The target is a phosphoesterase from Bacillota, possibly just one domain of it.

Target sequence: MRILVVSDTHGDVYSLQQAVLQQPKAEVIIHLGDGASEASDLKFQYPNKAVLQVRGNCDWGNSLPIFGIQTIEGKRFFFTHGHAYHAKSGMLSLVMAARENHADVLLFGHTHLAVTDYENGLYIMNPGTLSGSGCGRKTYGIVDITPAGIVTNIMNLR

Starting antibody Fv, with heavy (HC) and light (LC) chains each numbered sequentially: VH: QVQLVQSGAEVKKPGSSVKVSCKASGGSFSSYTIIWVRQAPGQGLEWMGRIIPSVGNTNYAQKFQGRVTITADKSTTTAYMELSSLRSEDTAVYYCARPHDADIYSAIADWGQGTLVTVSS VL: DIQMTQSPSTLSASVGDRVTITCRASQSISNYLAWYQQKPGKAPKLLIYKASTLQSGVPSRFSGSGSGTEFTLTISSLQPDDFATYYCQQYRRSPFTFGQGTKLEIK

The two are predicted to dock like this:
């Protein structure tokens, strides 16, 4: 099973759509916040895919949760934008929350800095940003659940 | 043992809407999906959609997109399915259901008793 | 959408018979297949999940096999309680479609 992980789209509908088109085999899309409108539209565009969303700090006036916990093919995902866990100040609160929830995978955004890491049974990923408002690199993440385990990758949008 | 208790039968006119409730008890509500399946008289089972109450995420079969709204209220452990612009072919028993486990990809284990919705003029 | 095709649509059998019902998916669903039993006026009951795993409380005369696109439900020795309609369902890809059903009738 392939999971597409995106974050911080900030209204860049085209970059989000390009990421989905580059990963047509991804059956689950997780949007980590700061793009609630364009992420919500994916549900109608791709009715065969599971589109999971959480609330970012820029997503005012919606009912999206601050974090999500979901099992996908036997692996437990803890996913959040990260602003409520002070992600720009360090990883301690995020990792503690993920471990308290017995997560196999921690997904977060907010910092716009793509990273993948592994710590004591916990896979950690920030997919970076797909925002067109910055001059930086547009990135997204892939999580593959295989019989051999979890594989994480950061991809450049091109 | 999870128990799912649905609202009673309804008779509706074409063009109207129906909202069926599903009260869950005896288990965790927020971590499990609530699924809606319908069955027209003498016909097979039809998957309509689902909600994941913990994240409020919904997914609908394309056939019902634009007419169905599935919601959940975690404080009352109740899910709702609203179907609008009713037609005679929407006459069916509507079931809510819970999966075997908390995985997105899980078979249905627990079923409500069903709610007959009859659409006639 | 993944189409699920059951055969036969109707099956007549006697108590003690071994019966098989088949289910074919229009594309690979790996082992994400469930089997349900439904009696008139009742909600469906889960028999088998993950193609071959028996649900708790289901008699051992029921078994499931297959993967990919072809699946079978087998009842090794038919009992009076087994006369019902049987459905397969894939849960690999939304919408999680059902087969059209197989009605198992007493001969």
């Amino acid at each position: 099973m392939r999971i597409l992980v995106v974050s911080d789209t900030h209204g860049d509908v085209y970059s989000l759509q390009q990421a989905v088109l580059q990963q047509p085999k991804a059956e689950v899309i997780i949007h980590l916040g700061d793009g609630a409108s364009e992420a919500s539209d994916l549900k109608f565009q791709y009715p065969n895919k599971a589109v999971l969303q959480v609330r970012g700090n820029c997503d005012w006036g919606n009912s999206l949760p601050i974090f999500g916990i979901q099992t996908i093919e036997g692996k437990r995902f803890f996913f959040t934008h990260g602003h409520a866990y002070h992600a720009k100040s360090g990883m301690l609160s995020l990792v503690m929350a993920a471990r308290e929830n017995h997560a196999d995978v921690l997904l977060f955004g907010h910092t716009h800095l793509a990273v993948t890491d592994y710590e004591n049974g916990l896979y950690i990923m920030n997919p970076g940003t797909l925002s067109g408002s910055g001059c930086g690199r547009k990135t997204y993440g892939i999580v593959d659940i295989t019989p051999a385990g979890i594989v994480t990758n950061i991809m450049n949008l091109r | 043992q999870v128990q799912l208790v649905q609202s009673g039968a309804e008779v509706k006119k074409p063009g109207s809407s129906v909202k069926v409730s599903c009260k869950a008890s005896g288990g965790s509500f927020s971590s499990y999906t609530i699924i809606w399946v319908r069955q027209a008289p003498g016909q097979g089972l039809e998957w309509m959609g689902r909600i994941i109450p913990s994240v409020g995420n919904t997914n609908y079969a394309q056939k019902f997109q634009g007419r169905v709204t599935i919601t959940a209220d975690k404080s009352t452990t109740t899910a709702y399915m609203e179907l609008s612009s009713l037609r005679s072919e929407d006459t069916a028993v509507y079931y809510c259901a819970r999966p075997h486990d908390a995985d997105i990809y899980s078979a249905i284990a627990d079923w409500g008793q069903g709610t007959l919705v009859t659409v006639s003029s | 959408d993944i189409q699920m095709t059951q055969s036969p649509s109707t099956l007549s059998a006697s108590v003690g018979d071994r019966v098989t019902i088949t289910c074919r998916a229009s594309q690979s669903i790996s082992n994400y297949l469930a089997w349900y039993q439904q009696k008139p006026g009742k909600a469906p009951k889960l028999l088998i999940y993950k193609a071959s795993t028996l649900q708790s409380g289901v008699p051992s005369r029921f078994s499931g096999s297959g993967s990919g696109t072809e699946f079978t439900l087998t009842i090794s020795s038919l009992q009076p309680d087994d006369f019902a309609t049987y459905y397969c369902q894939q849960y690999r890809r939304s919408p999680f479609t059902f087969g059209q059903g197989t009605k198992l009738e007493i001969k």

Nothing here was measured, and every statement about binding is inferred from predicted structures.

The first step is HC I104L in CDR-H3, and this binder is predicted to underperform the starting design by a wide margin. I104 lies against target Q70 and I72 and makes a backbone-to-backbone hydrogen bond with T71, on one of the target's strands. With leucine, the model cannot settle on a reliable complex. Moving the side chain's branch point may upset the fit in this setting, but there are no new contacts to check that against.

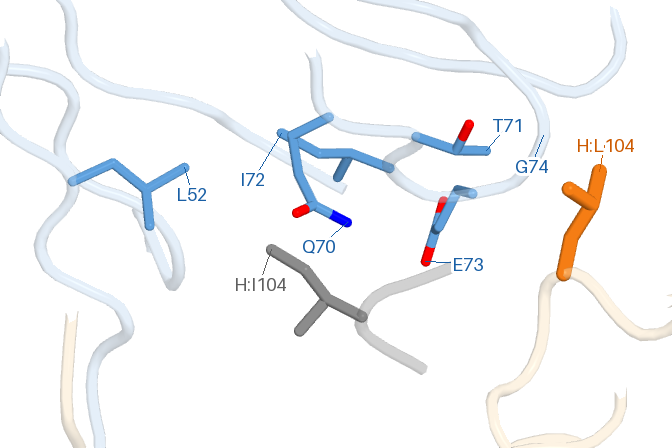
HC I104L laid onto the earlier pose near target Q70, T71 and I72, with the old side chain gray, the new one orange and target residues blue. These views use one predicted model apiece and draw its polar contacts as dashes; only those that persist from model to model count as bonds in the text.

LC Y32F, in CDR-L1, is expected to weaken binding severely. Y32 touches and hydrogen bonds to target E73, a loop residue, whereas the variant has no trustworthy docked position. Phenylalanine keeps the ring and drops the hydroxyl, which suggests that the glutamate needs a polar partner here.

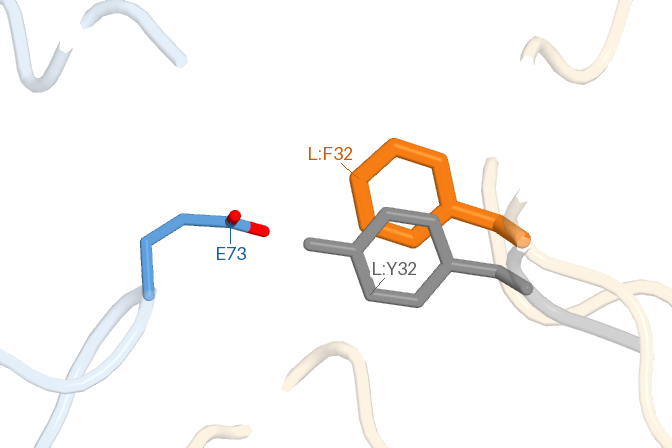
LC Y32F beside target E73.

With HC I104M, predicted binding trails far behind that of the parent, still the starting design. Methionine offers a flexible, unbranched chain in place of the isoleucine that rests on target Q70 and I72. Again no convincing complex emerges, so the cause is unclear, but hydrophobicity alone does not seem to be enough.

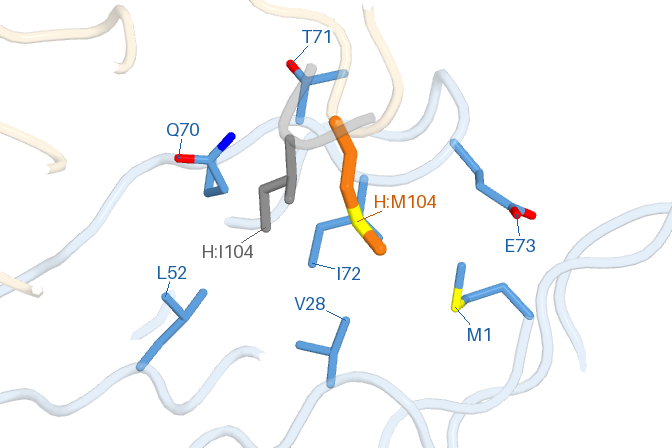
HC I104M laid onto the earlier pose near target Q70, T71 and I72.

Under HC Y105F, in CDR-H3, the modelled interaction with the target is favoured, and this variant becomes the parent. Both rings sit against target M1, V28 and I72, so the contacts themselves don't explain the gain. Those are all nonpolar side chains, and a reasonable inference is that the tyrosine hydroxyl costs something to strip of water without earning a hydrogen bond in return.

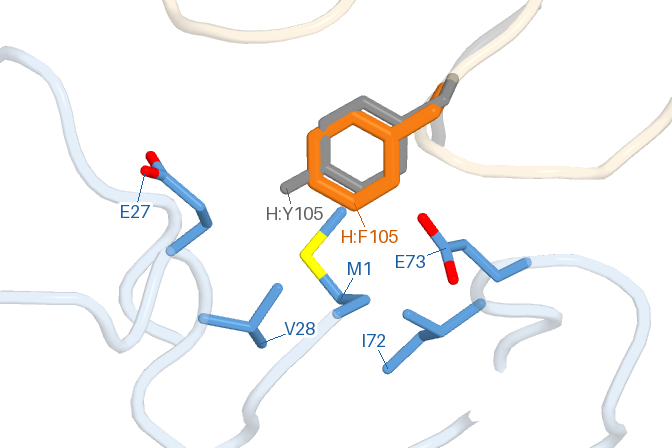
HC Y105F with target M1, V28 and I72.

The binder with LC Y32K is predicted to outbind the parent, and the mutation is carried forward. The tyrosine's hydrogen bond to target E73 gives way to a salt bridge from lysine, while LC R92 loses its own salt bridge to that glutamate. Taken with Y32F, this suggests that the ring is dispensable and that what counts is a hydrogen bond donor for the carboxylate, preferably a positively charged one.

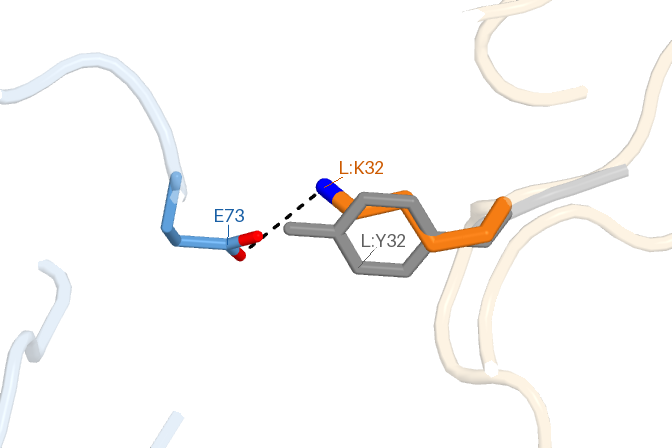
LC Y32K beside target E73.

HC N59D, in CDR-H2, is expected to weaken binding, so it is dropped. N59 hydrogen bonds to the backbone of target P47, while aspartate keeps no lasting hold on the target. Elsewhere, LC S94 loses its packing against target N48, and HC I104 picks up contact with Q70. The likely problem is that an amide can donate a hydrogen bond to a backbone carbonyl and a carboxylate of the same size cannot.

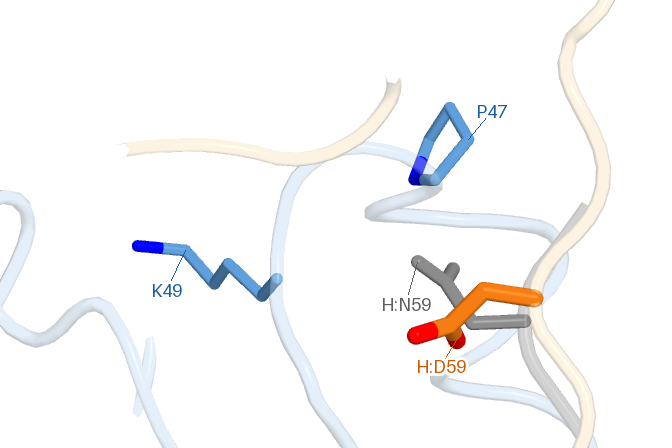
HC N59D near target P47 and K49.

Computed binding by the LC P95F variant falls short of the parent's, and the proline stays. P95, in CDR-L3, only grazes target N48. Phenylalanine makes fuller contact, but its neighbours shift: LC R92 leaves target M1, LC R93 leaves N48, and LC S94 trades its backbone's hydrogen bond to N48 for one to that residue's backbone. New contacts from HC N59 to the target K49 backbone and from HC I104 to Q70 do not make up the difference. Proline probably helps hold the loop in a useful shape.

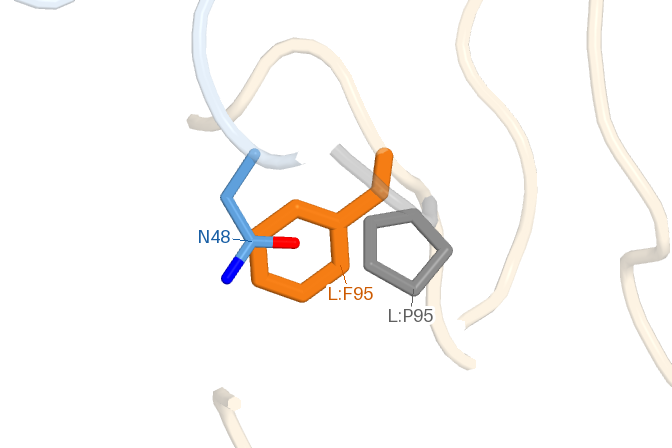
LC P95F beside target N48.

Under HC T33A, in CDR-H1, the predicted interaction is essentially unaffected, and the parent is kept. Neither threonine nor alanine consistently reaches the target. HC I104 again gains contact with target Q70, but that change has now appeared in worse and neutral variants alike, so it says little.

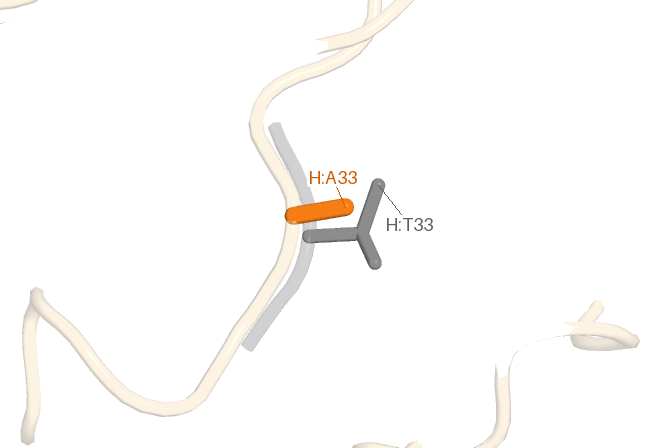
HC T33A, with no target residue close enough to draw.

The binder with HC D103Y is predicted to underperform the parent badly. D103, in CDR-H3, nestles against target T71, I72 and E73 and hydrogen bonds to the backbone of E73 and G74. The tyrosine variant cannot be placed with any certainty. A small carboxylate is well suited to accepting hydrogen bonds from a loop's backbone amides, and a bulky ring presumably cannot reproduce that arrangement.

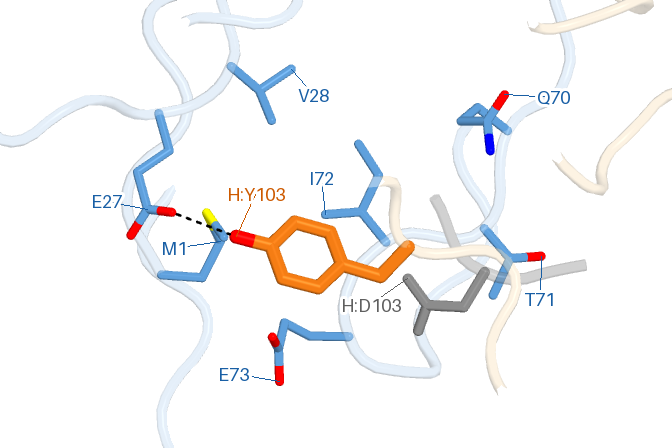
HC D103Y near target T71, I72 and E73.

HC N57H, in CDR-H2, is expected to leave binding about as it is, and it is not adopted. Histidine preserves the asparagine's hydrogen bond to the target V51 backbone and its contact with L52, and adds A50. HC V55 moves from target P65 to G68 and F79 and forms a backbone hydrogen bond with Q53, while HC F105 loses I72. The gains and losses may simply cancel, with either polar side chain able to serve V51.

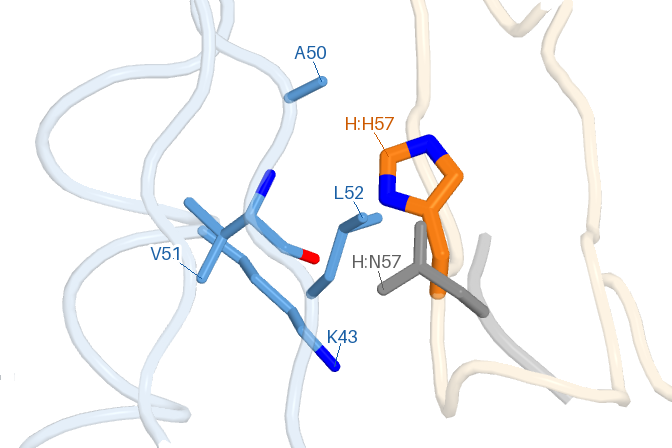
HC N57H with target A50, V51 and L52.

Predicted binding by the LC R93Q variant resembles that of the parent, which stays unchanged. R93, in CDR-L3, forms a salt bridge with target E27 and leans on N48, but it also sits near the positive charge of K49. Glutamine keeps the N48 contact and hydrogen bonds to E27. Relief from repulsion may offset the lost charge pair.

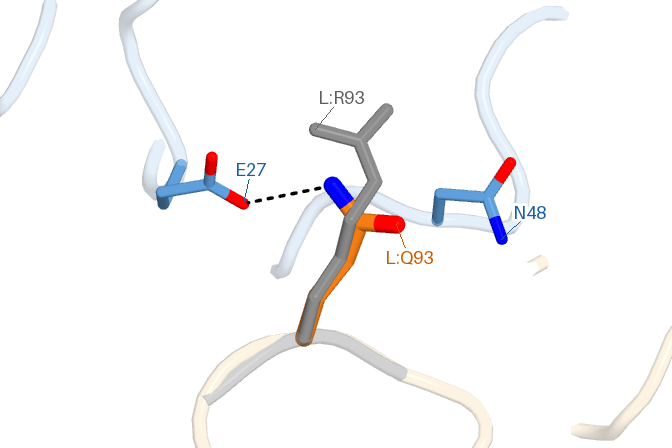
LC R93Q with target E27 and N48.

The next step combines HC S30D, V55L and I104L. Together they favour the modelled interaction, and the triple mutant becomes the parent. Position 30, in CDR-H1, stays off the target as either serine or aspartate. In CDR-H2, V55 touches target P65, whereas the longer L55 reaches L52, G68 and F79, a largely hydrophobic strand surface. L104 retains the backbone bond to target T71 and the contact with I72, and also meets V28 and Q70.

Broader nonpolar packing is a plausible explanation, but no single mutation can take the credit. Notice that I104L alone was strongly disfavoured in the starting design. Here it has two companions, plus the inherited HC Y105F and LC Y32K, so its effect appears to depend on context.

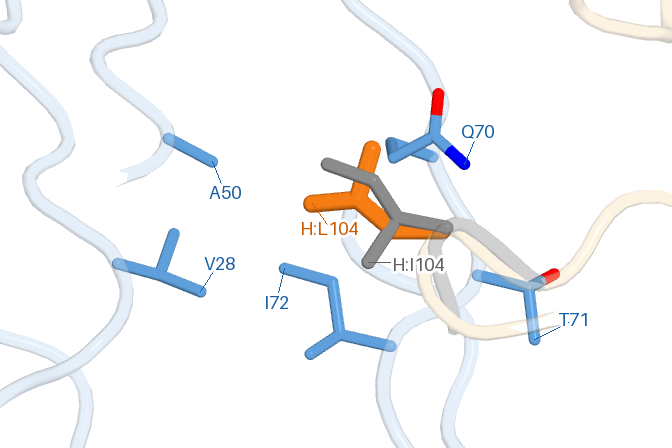
HC I104L in the triple mutant, with target V28, Q70, T71 and I72.

The binder with HC A102F is predicted to match the new parent, and alanine is retained. This CDR-H3 position hydrogen bonds to target Q70 through its backbone, which either residue can do. The added ring finds no contact of its own, which probably explains why the extra bulk makes little difference.

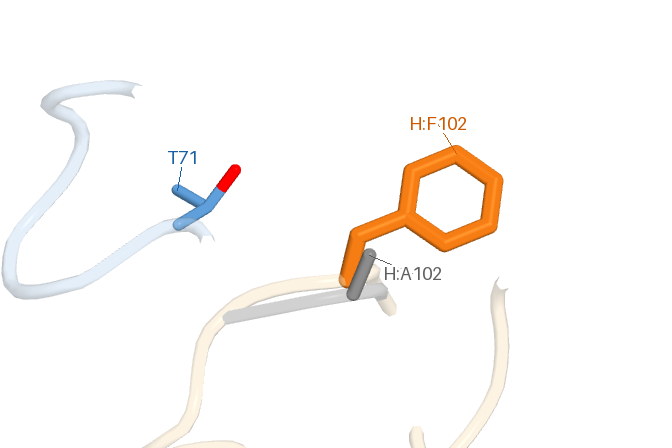
HC A102F near target T71.

LC R93S is expected to leave binding much the same, so arginine stays. The salt bridge to target E27 and the packing against N48 are replaced by a hydrogen bond from serine to the N48 backbone. As with glutamine, it looks as though a neutral polar residue can do this job about as well.

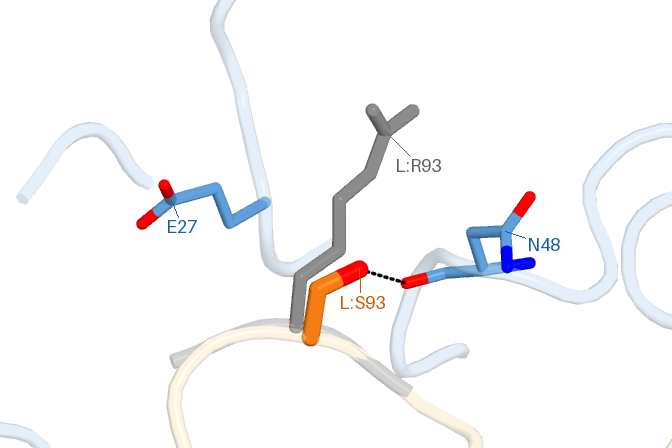
LC R93S with target E27 and N48.

Computed binding by the HC F105L variant is close to the parent's, and it is not carried forward. Phenylalanine covers target M1, V28 and I72, while leucine keeps M1 and touches E73. LC R92 swaps its M1 contact for a salt bridge with target E27, and HC L55 loses L52. The new charge pair may compensate for reduced packing, and an aromatic ring does not seem essential.

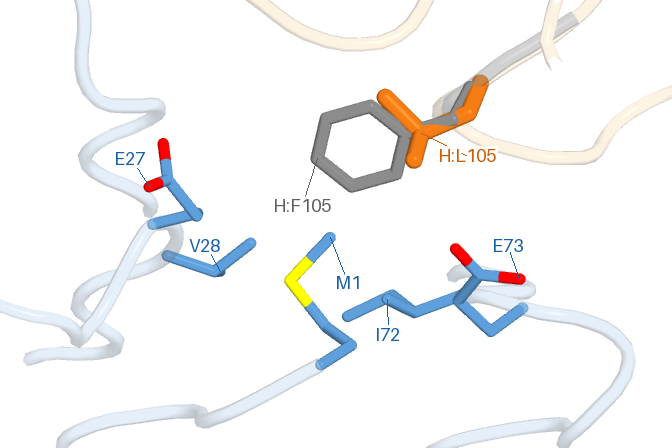
HC F105L with target M1, V28, I72 and E73.

The best design overall carries HC S30D, V55L, I104L and Y105F with LC Y32K. It is predicted to bind far better than the start, with a confidently modelled interface.

Final sequences: VH: QVQLVQSGAEVKKPGSSVKVSCKASGGSFDSYTIIWVRQAPGQGLEWMGRIIPSLGNTNYAQKFQGRVTITADKSTTTAYMELSSLRSEDTAVYYCARPHDADLFSAIADWGQGTLVTVSS VL: DIQMTQSPSTLSASVGDRVTITCRASQSISNKLAWYQQKPGKAPKLLIYKASTLQSGVPSRFSGSGSGTEFTLTISSLQPDDFATYYCQQYRRSPFTFGQGTKLEIK

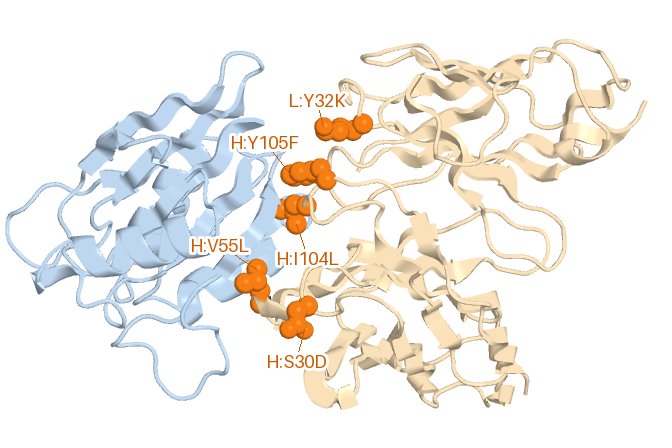
The whole final complex, with the target pale blue, the binder pale orange and side chains that differ from the start as orange spheres.

For this target, the predictions favour a CDR-H3 that hydrogen bonds along the Q70 to G74 stretch, with aspartate at HC 103 and nonpolar side chains at HC 104 and 105 covering M1, V28 and I72. Phenylalanine or leucine suits HC 105, while leucine at HC 104 is supported only in the combined design, where HC L55 also covers target L52, G68 and F79. Around that core, they favour lysine at LC 32 for target E73 and hydrogen bond donors at HC 57 and 59 for the V51 and P47 backbones. LC 93 accepts several polar residues, and HC 33 and 102 tolerate the changes tried. They argue against a bulky ring at HC 103, an acid at HC 59, a purely nonpolar residue at LC 32, phenylalanine in place of LC P95, and assuming that similar hydrophobes are interchangeable at HC 104.